# A minibinder against a MarR family regulator

The target is a DNA-binding MarR family transcriptional regulator from Clostridia.

Target sequence: MPHTTDIGFQLHSLSNLMKRRMEHSDAFSHMDDNVTRNNGWILNYLAYHSDRDIYQKDIENDFCIRRSTVSKVIRLMETKGLIRRETVPNDARLKKLVLTPNGKKLQAAIERDQQETERLLRQGVTEEELQMFFQVMEKFKKNIQ

Starting binder sequence: PPSSRRRIARSSWYFLLQIDLDLERRRRARRRSGDDDDDDDDDIEILSEIESALEAFLSRASR

Modelled complex:
């Protein structure tokens, strides 16, 4: 390929290959539309905070996202049966967000696909090569800030 | 074990790619149809806001 030494070309090319793989991933082939695909981050958030009650305000604050935006995402995920609202003891006005069984299943599938992508990228790459790659990537980030 | 914040940040790249892919599809579809649907414009703005938030999470976790 011409221009294989161009950093910008290689970064763009790799990103597109990763998007193409993601587009055809089995994680999404049976259960999803674009709304679900775009909002898997909220499933991870709930899964990774399963040790405490999570409310909409927590998401708004942690991500610095407008209330109207978070409300829309949550409603879409409720409609898809992936998240539900649950009342909590001692305050009927307060509803925590929880993953449904389907939400847990989809979150696990997304996580497996993410891990598989990382595994594929690492094939044939030594630890020394990988550490060099990370060091160079940090330099690029500093140079372009 | 890594904090929940760090785990979320590490997974953010996956969803950033997914959101970017959907935004590309939406912009391409709008150009073909010529349809200027206000709901579609609102969806793009929402996705862009989420994209920025996930980028910020990723950036903080790299420190």
């Amino acid at each position: 390929m011409p221009h294989t030494t161009d950093i910008g070309f290689q970064l763009h090319s790799l990103s597109n290959l990763m998007k193409r793989r993601m587009e055809h991933s089995d994680a999404f082939s049976h259960m999803d539309d674009n709304v679900t695909r775009n909002n898997g981050w909220i499933l991870n958030y709930l899964a990774y905070h399963s040790d405490r009650d999570i409310y909409q305000k927590d998401i708004e604050n942690d991500f610095c996202i407008r209330r109207s935006t978070v409300s829309k995402v949550i409603r879409l995920m409720e409609t898809k049966g992936l998240i539900r609202r649950e009342t909590v003891p001692n305050d009927a006005r307060l509803k925590k967000l929880v993953l449904t069984p389907n939400g847990k299943k989809l979150q696990a599938a997304i996580e497996r696909d993410q891990q598989e992508t990382e595994r594929l990228l690492r094939q044939g790459v030594t630890e020394e090569e990988l550490q060099m790659f990370f060091q160079v990537m940090e330099k690029f980030k500093k140079n372009i800030q | 074990p890594p904090s929940s914040r760090r785990r979320i940040a590490r997974s953010s790249w996956y969803f950033l790619l997914q959101i970017d892919l959907d935004l590309e599809r939406r912009r391409r579809a709008r150009r073909r149809s010529g349809d200027d649907d206000d709901d579609d414009d609102d969806d793009i703005e929402i996705l862009s806001e989420i994209e920025s938030a996930l980028e910020a999470f990723l950036s903080r976790a790299s420190r």

All structures and binding changes described here are computed predictions, not measurements.

## Contacts along both binder helices

The first step changes binder Phe15 to Tyr and Ala53 to Lys, and the result probably binds as well as the start. In the first helix, Tyr15 keeps an aromatic ring against the target's Gly40, Trp41, Asn44 and Ile110. In the second, Lys53 trades target Phe63 for Cys64. Only predicted gains are carried forward, so the starting sequence remains the working design.

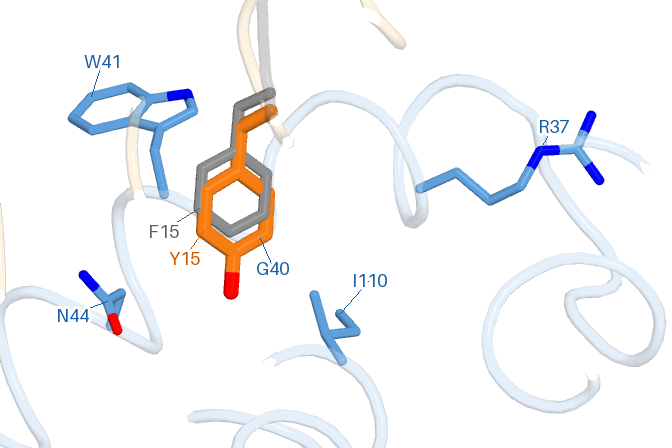
Phe15 to Tyr, with the old side chain gray, the new one orange, and target residues, including Trp41 and Asn44, blue. The close-ups each come from a single predicted structure, whose polar contacts are dashed; only those that persist from model to model count as bonds in the text.

Changing Glu49 to Gly and Arg63 to Lys brings a predicted affinity loss. Binder Glu49 lies against the target's Ile65, pairs with Arg66, and hydrogen-bonds to Thr69 and the Arg66 backbone. Glycine gives up nearly all of this. Binder position 63 has no lasting contact either way, making Gly49 the likelier cause.

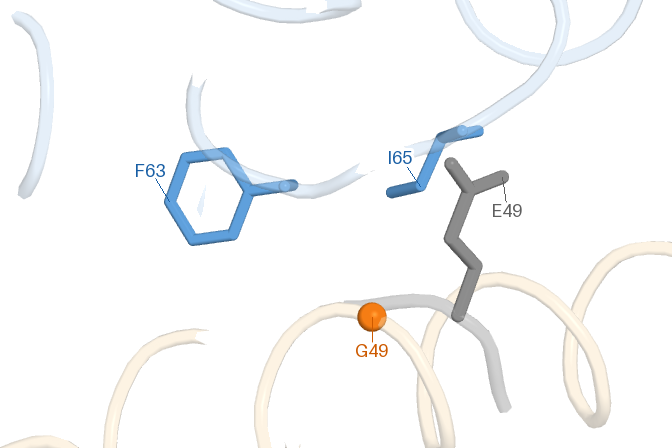
Glu49 to Gly near target Phe63 and Ile65, with the old binder overlaid on the new pose.

For Arg7 to Phe with Arg25 to Glu, the computed call is unfavorable. Binder Phe7 still rests on target Tyr48, but reversing the charge at position 25 replaces a salt bridge to target Glu23 with one to Arg37. The original pairing may be worth more, though neither substitution is tested alone.

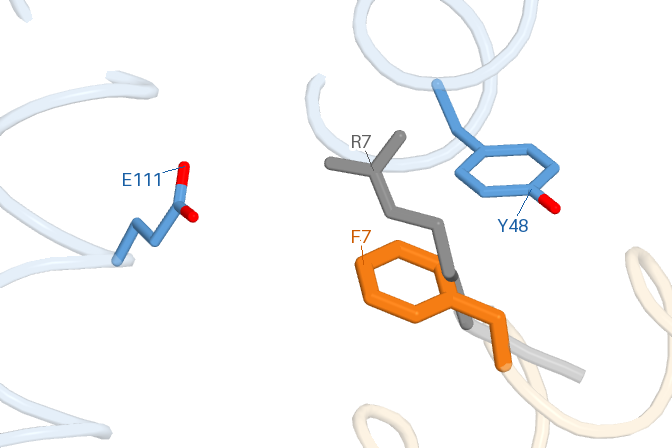
Arg7 to Phe beside target Tyr48 and Glu111.

The model says Leu47 to Arg, Glu49 to Asn and Ile50 to Val together greatly weaken the interface. All lie in the binder's second helix. Arg47 leaves target Asn38, Asn49 loses target Arg66 and Thr69, and the shorter Val50 retains only target Trp41. Losing neighboring contacts together plausibly loosens this helix.

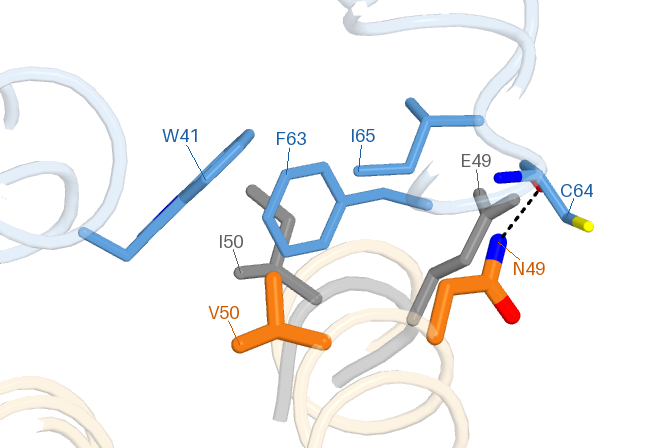
Glu49 to Asn and Ile50 to Val near target Trp41, Cys64 and Ile65, with the old binder overlaid on the new pose.

## The first helix and its aromatic residues

With Ser4 to Asn and Glu24 to Lys, predicted binding about matches the working design. Binder Asn4 preserves serine's hydrogen bond to the backbone of target Tyr48. Lys24 loses the salt bridge to target Lys19, suggesting that this pair is dispensable.

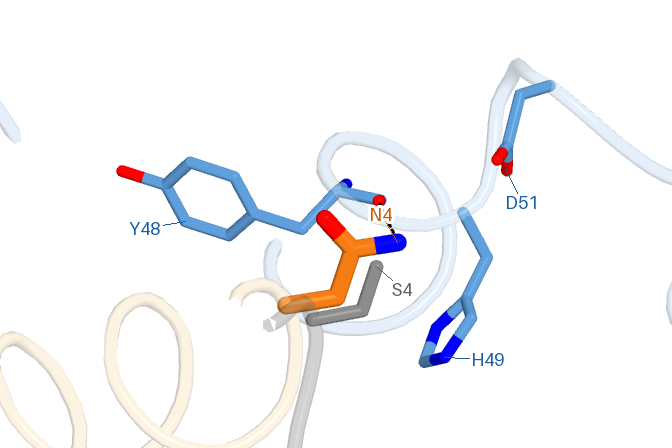
Ser4 to Asn beside target Tyr48, His49 and Asp51.

Gln18 to Tyr, Asp43 to Gln and Ala53 to Tyr are flagged for a predicted drop in affinity. Tyr18 adds contacts with target Phe28 and Met31, Gln43 loses the salt bridge to target Lys72, and Tyr53 trades target Ile65 for Asp62. Binder Ser4 also lets go. The previous step loses the same salt bridge at no apparent cost, so the bulky rings are more suspect.

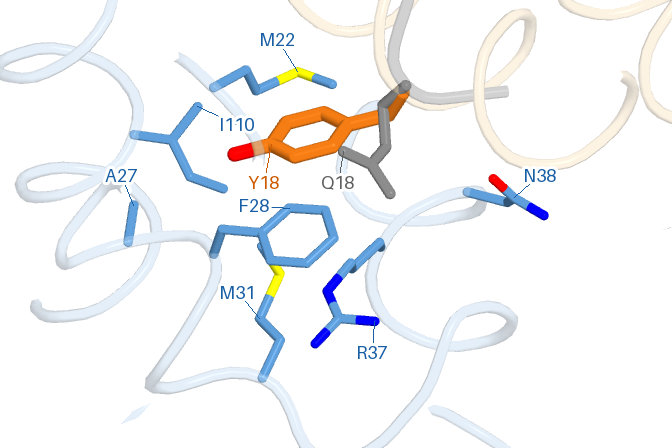
Gln18 to Tyr among target Met22, Phe28, Met31 and Arg37.

Ile8 to Val, Tyr14 to Trp and Glu24 to Asn are evaluated together, and the prediction is neutral. Val8 stays on target Tyr45 and Tyr48, while Asn24 releases target Lys19. Trp14 loses tyrosine's hydrogen bond to target Asp113 but still covers that residue, Met22 and Gln114, so the bond seems optional.

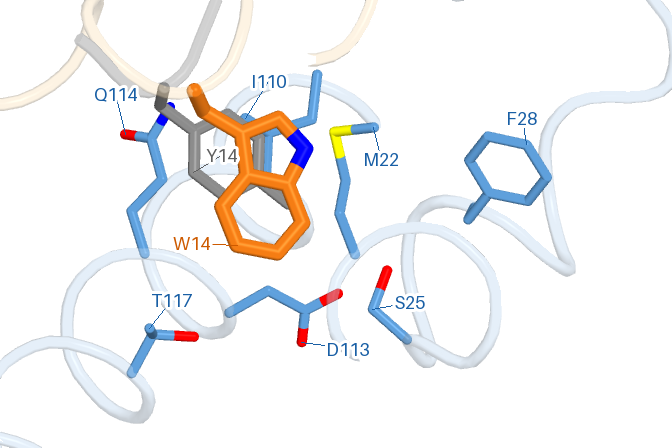
Tyr14 to Trp among target Met22, Asp113, Gln114 and Thr117.

Pairing Trp13 to Lys with Tyr14 to Trp weakens the modelled interface. Binder Trp13 spreads its broad ring over the target's Met18, Gln114, Thr117 and Glu118, whereas flexible lysine finds no stable partner. Since Trp14 is tolerated in the previous step, losing Trp13 is the likelier explanation.

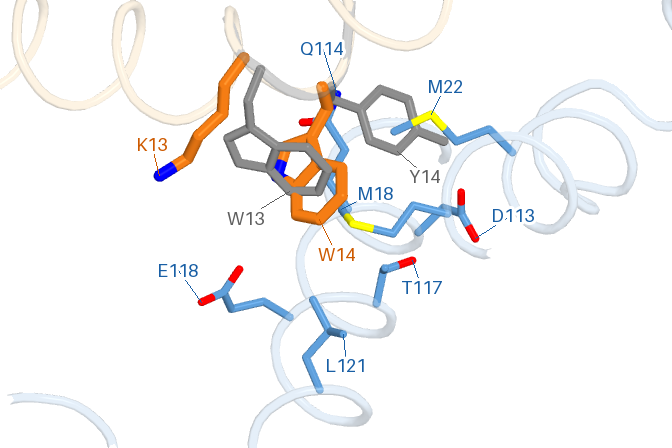
Trp13 to Lys and Tyr14 to Trp near target Met18, Gln114 and Thr117.

With Tyr14 to Phe, Leu47 to Asn and Glu49 to Leu, the design is expected to bind far worse. The binder cannot be placed reliably, so no new contacts explain the result. Binder positions 47 and 49 also change together in the earlier large loss, which casts suspicion on them.

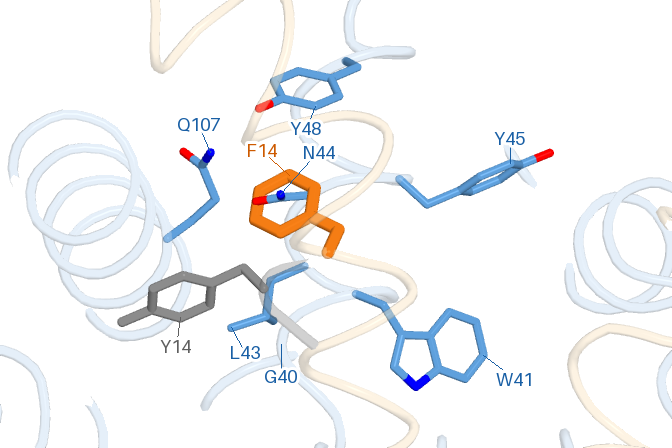
Tyr14 to Phe, with the variant overlaid on the earlier pose and target Trp41, Asn44 and Tyr45 drawn.

## Charged contacts and the surface around target Phe63

Leu21 to Val, Arg25 to Phe and Arg60 to Met lower the predicted affinity. Val21 still touches target Glu23, and Met60 loses only a glancing contact with target Asp62. Phe25, however, cannot form arginine's salt bridge to target Glu23. As with the earlier charge reversal, this suggests that a positive charge suits binder position 25.

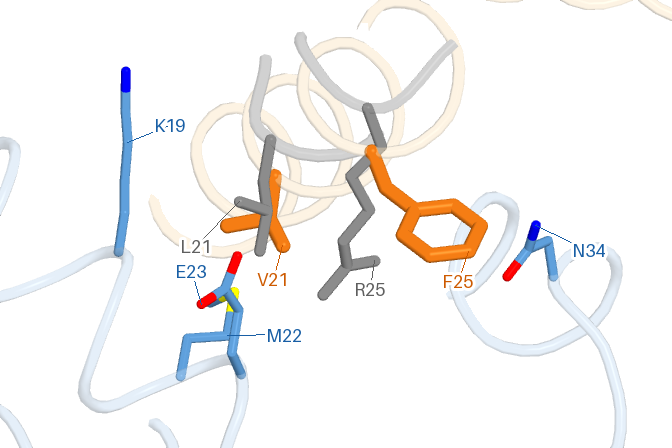
Leu21 to Val and Arg25 to Phe near target Lys19, Glu23 and Asn34.

For Phe15 to Met with Glu45 to Pro, the computed verdict is unfavorable. Met15 keeps most of the ring's partners but misses target Asn44, and Pro45 loses a salt bridge to target Arg66. A flat ring may fit better at binder position 15, or proline, lacking a backbone amide hydrogen, may disturb the second helix.

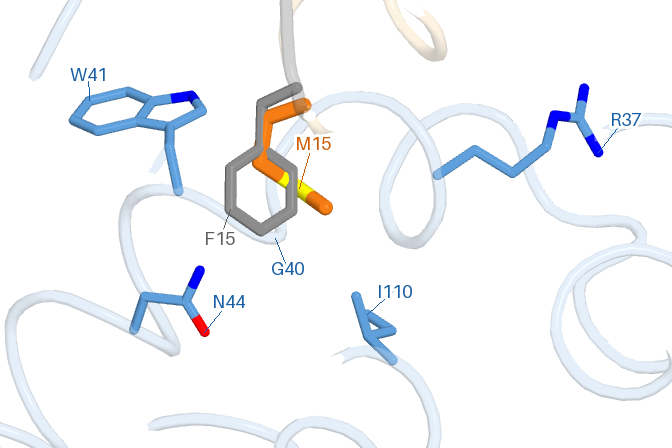
Phe15 to Met beside target Gly40, Trp41, Asn44 and Ile110.

In the model, Asp43 to Gly, Ala53 to Thr and Phe57 to Leu weaken the interface. Thr53 gains a hydrogen bond to the backbone of target Phe63, but Gly43 loses target Lys72 and Leu57 no longer reaches target Asp62. Binder Ser11 also loses its bond to target Asn44. The cost could be spread across several sites.

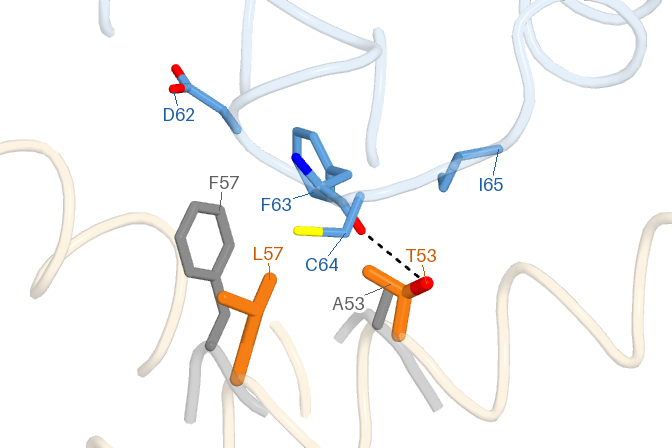
Ala53 to Thr and Phe57 to Leu against target Asp62, Phe63 and Ile65.

After Ser4 to Ile and Glu49 to Tyr, predicted binding is about the same. Ile4 remains against target Tyr48 and His49. Tyr49 cannot form a salt bridge, yet it keeps the packing against target Ile65, Arg66 and Thr69 and the hydrogen bond to the Arg66 backbone. Set beside glycine, asparagine and leucine, it suggests that a long side chain with a polar tip matters more here than charge.

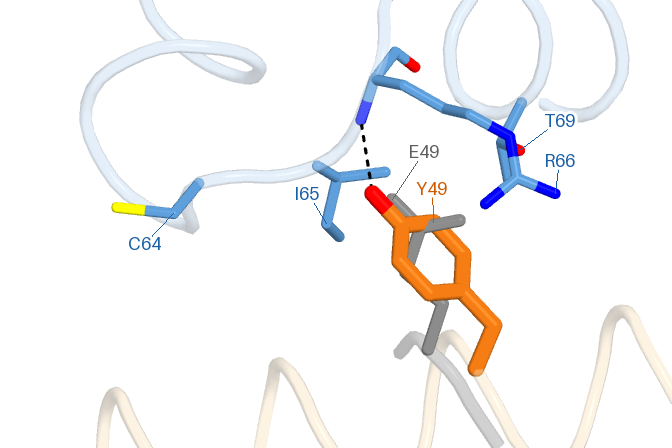
Glu49 to Tyr beside target Ile65, Arg66 and Thr69.

Leu17 to Asn with Asp22 to Asn draws a prediction of lower affinity. Asn17 loses target Met18, Asn22 loses a hydrogen bond to target Asn34, and binder Trp13 slips off target Gln114 and Glu118. A polar amide may be a poor replacement for leucine against the target's nonpolar Met18 and Met22, though either substitution could contribute.

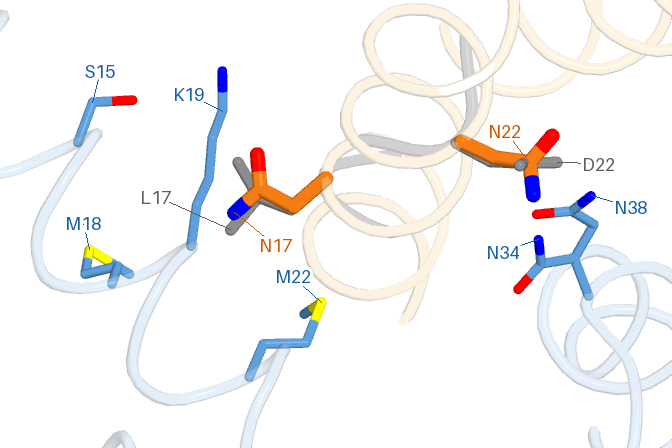
Leu17 to Asn and Asp22 to Asn near target Met18, Met22, Asn34 and Asn38.

For Ile19 to Ser with Phe57 to Trp, the prediction is strongly unfavorable. Ser19 makes a backbone hydrogen bond to target Asn38, while Trp57 keeps target Phe63 but loses Asp62. These modest changes do not explain so large a loss. Tryptophan may be too bulky, or serine may support the helix less well.

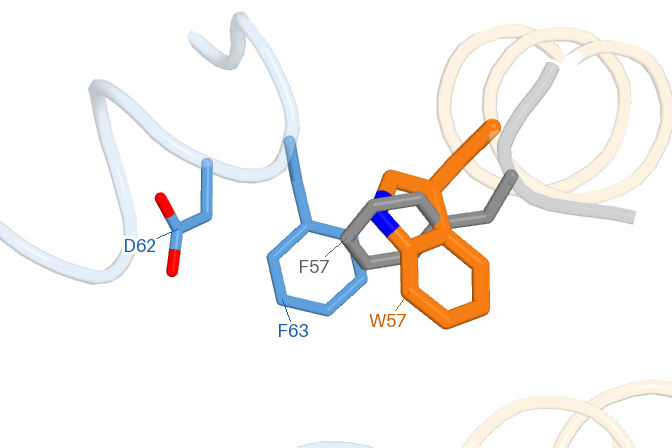
Phe57 to Trp beside target Asp62 and Phe63.

## The first helix between target Lys19 and Tyr48

The model says Arg7 to Lys and Glu24 to Gln leave the interface about as strong. Lys7, long and positive like arginine, still lies on target Tyr48. Gln24 only brushes target Lys19, another sign that this salt bridge adds little. The working design is still the starting sequence.

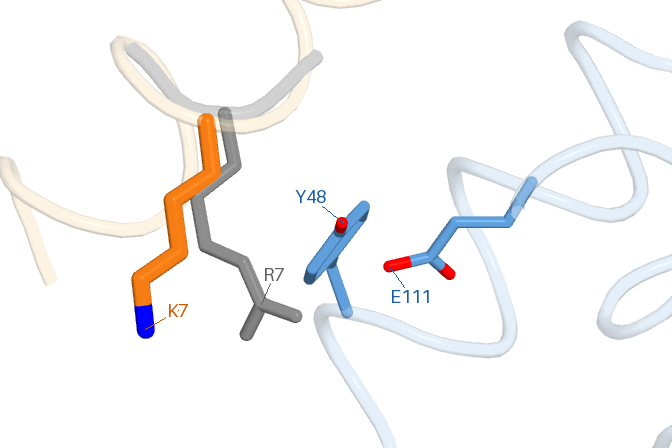
Arg7 to Lys near target Tyr48 and Glu111.

With Ser12 to Met and Leu17 to Phe, the design is predicted to bind better. Phe17 keeps leucine's contacts with the target's Met18, Lys19 and Met22 and extends to Ser15. Met12 grazes target Trp41, where serine has no lasting contact. Added nonpolar surface plausibly helps, though the credit cannot be divided. Both substitutions enter the working design.

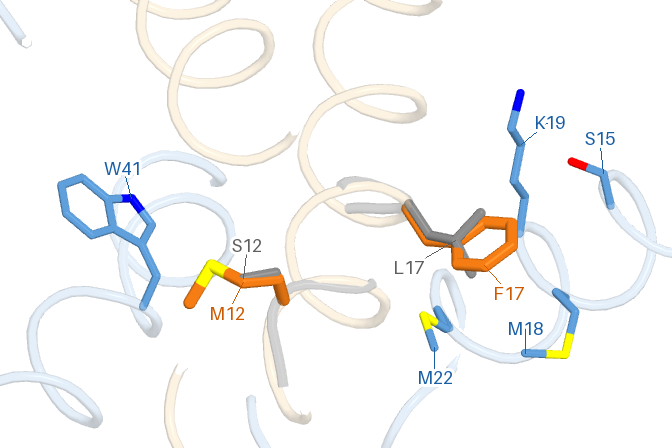
Ser12 to Met and Leu17 to Phe near target Ser15, Met18, Met22 and Trp41.

Tyr14 to Pro with Asp42 to Gln makes little difference to predicted affinity. Pro14 keeps target Phe28 and Gln114 but loses Met22, Ile110 and Asp113, while binder position 42 has no stable partner in either form. The contacts do not explain this tolerance, especially as proline usually strains a helix. Neither substitution is kept.

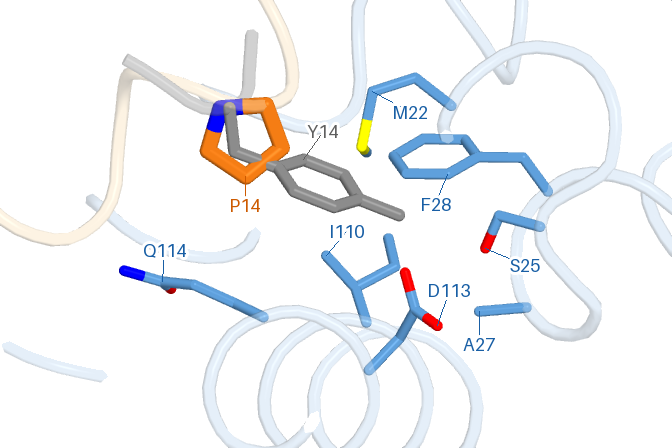
Tyr14 to Pro among target Met22, Phe28, Asp113 and Gln114.

For Ser4 to Pro, Ile8 to Thr and Ala53 to Gly, the computed call is favorable. Each actually sheds contact: Pro4 loses the backbone hydrogen bond to target Tyr48, Thr8 retains only target Tyr45, and Gly53 just skims target Phe63 and Ile65. Binder Met12, however, now settles against target Trp41. Less bulk may let the helices sit better, but that is an inference. All three join the working design.

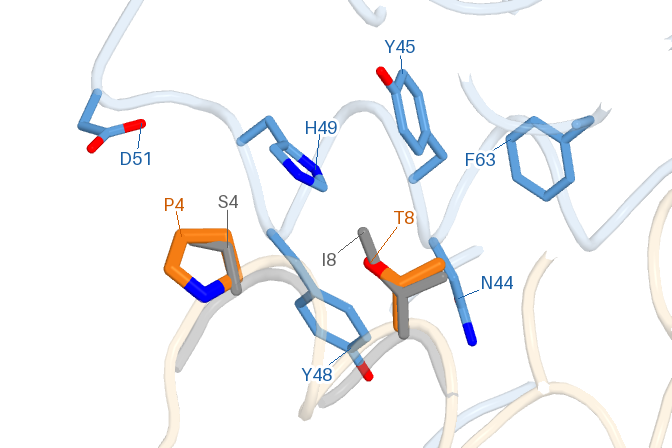
Ser4 to Pro and Ile8 to Thr near target Tyr45, Tyr48 and His49.

## The whole interface

The best design overall carries Ser4 to Pro, Ile8 to Thr, Ser12 to Met, Leu17 to Phe and Ala53 to Gly. It is predicted to bind better than the start, with a confidently modelled interface.

Final binder sequence: PPSPRRRTARSMWYFLFQIDLDLERRRRARRRSGDDDDDDDDDIEILSEIESGLEAFLSRASR

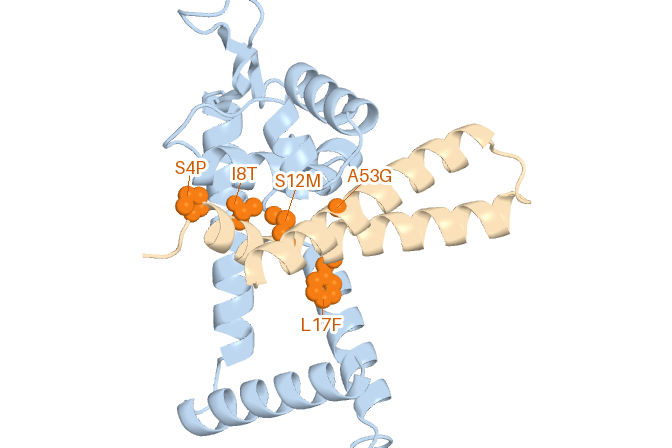
The final complex, with the target pale blue, the binder pale orange and the substituted side chains as orange spheres.

On the binder's first helix, the predictions favor large nonpolar side chains: Trp13 and Phe17 around target Met18, and Met12 and Phe15 against target Trp41, with tyrosine tolerated at 15. They also favor a positive Arg25 opposite target Glu23. On the second helix, they favor keeping Leu47 on target Asn38, Ile50 on target Trp41 and Phe57 on target Phe63. Position 49 appears to need a long hydrogen-bonding side chain, glutamate or tyrosine, that reaches the backbone of target Arg66.

Compact residues at binder positions 4, 8 and 53 do well together, while positions 14 and 24 tolerate varied replacements. The predictions discourage polar replacements at 13, 17 and 47, shortening 49, removing the positive charge at 25, and either leucine or tryptophan at 57. Because every step combines substitutions, each of these preferences is inferred from how the combinations fare.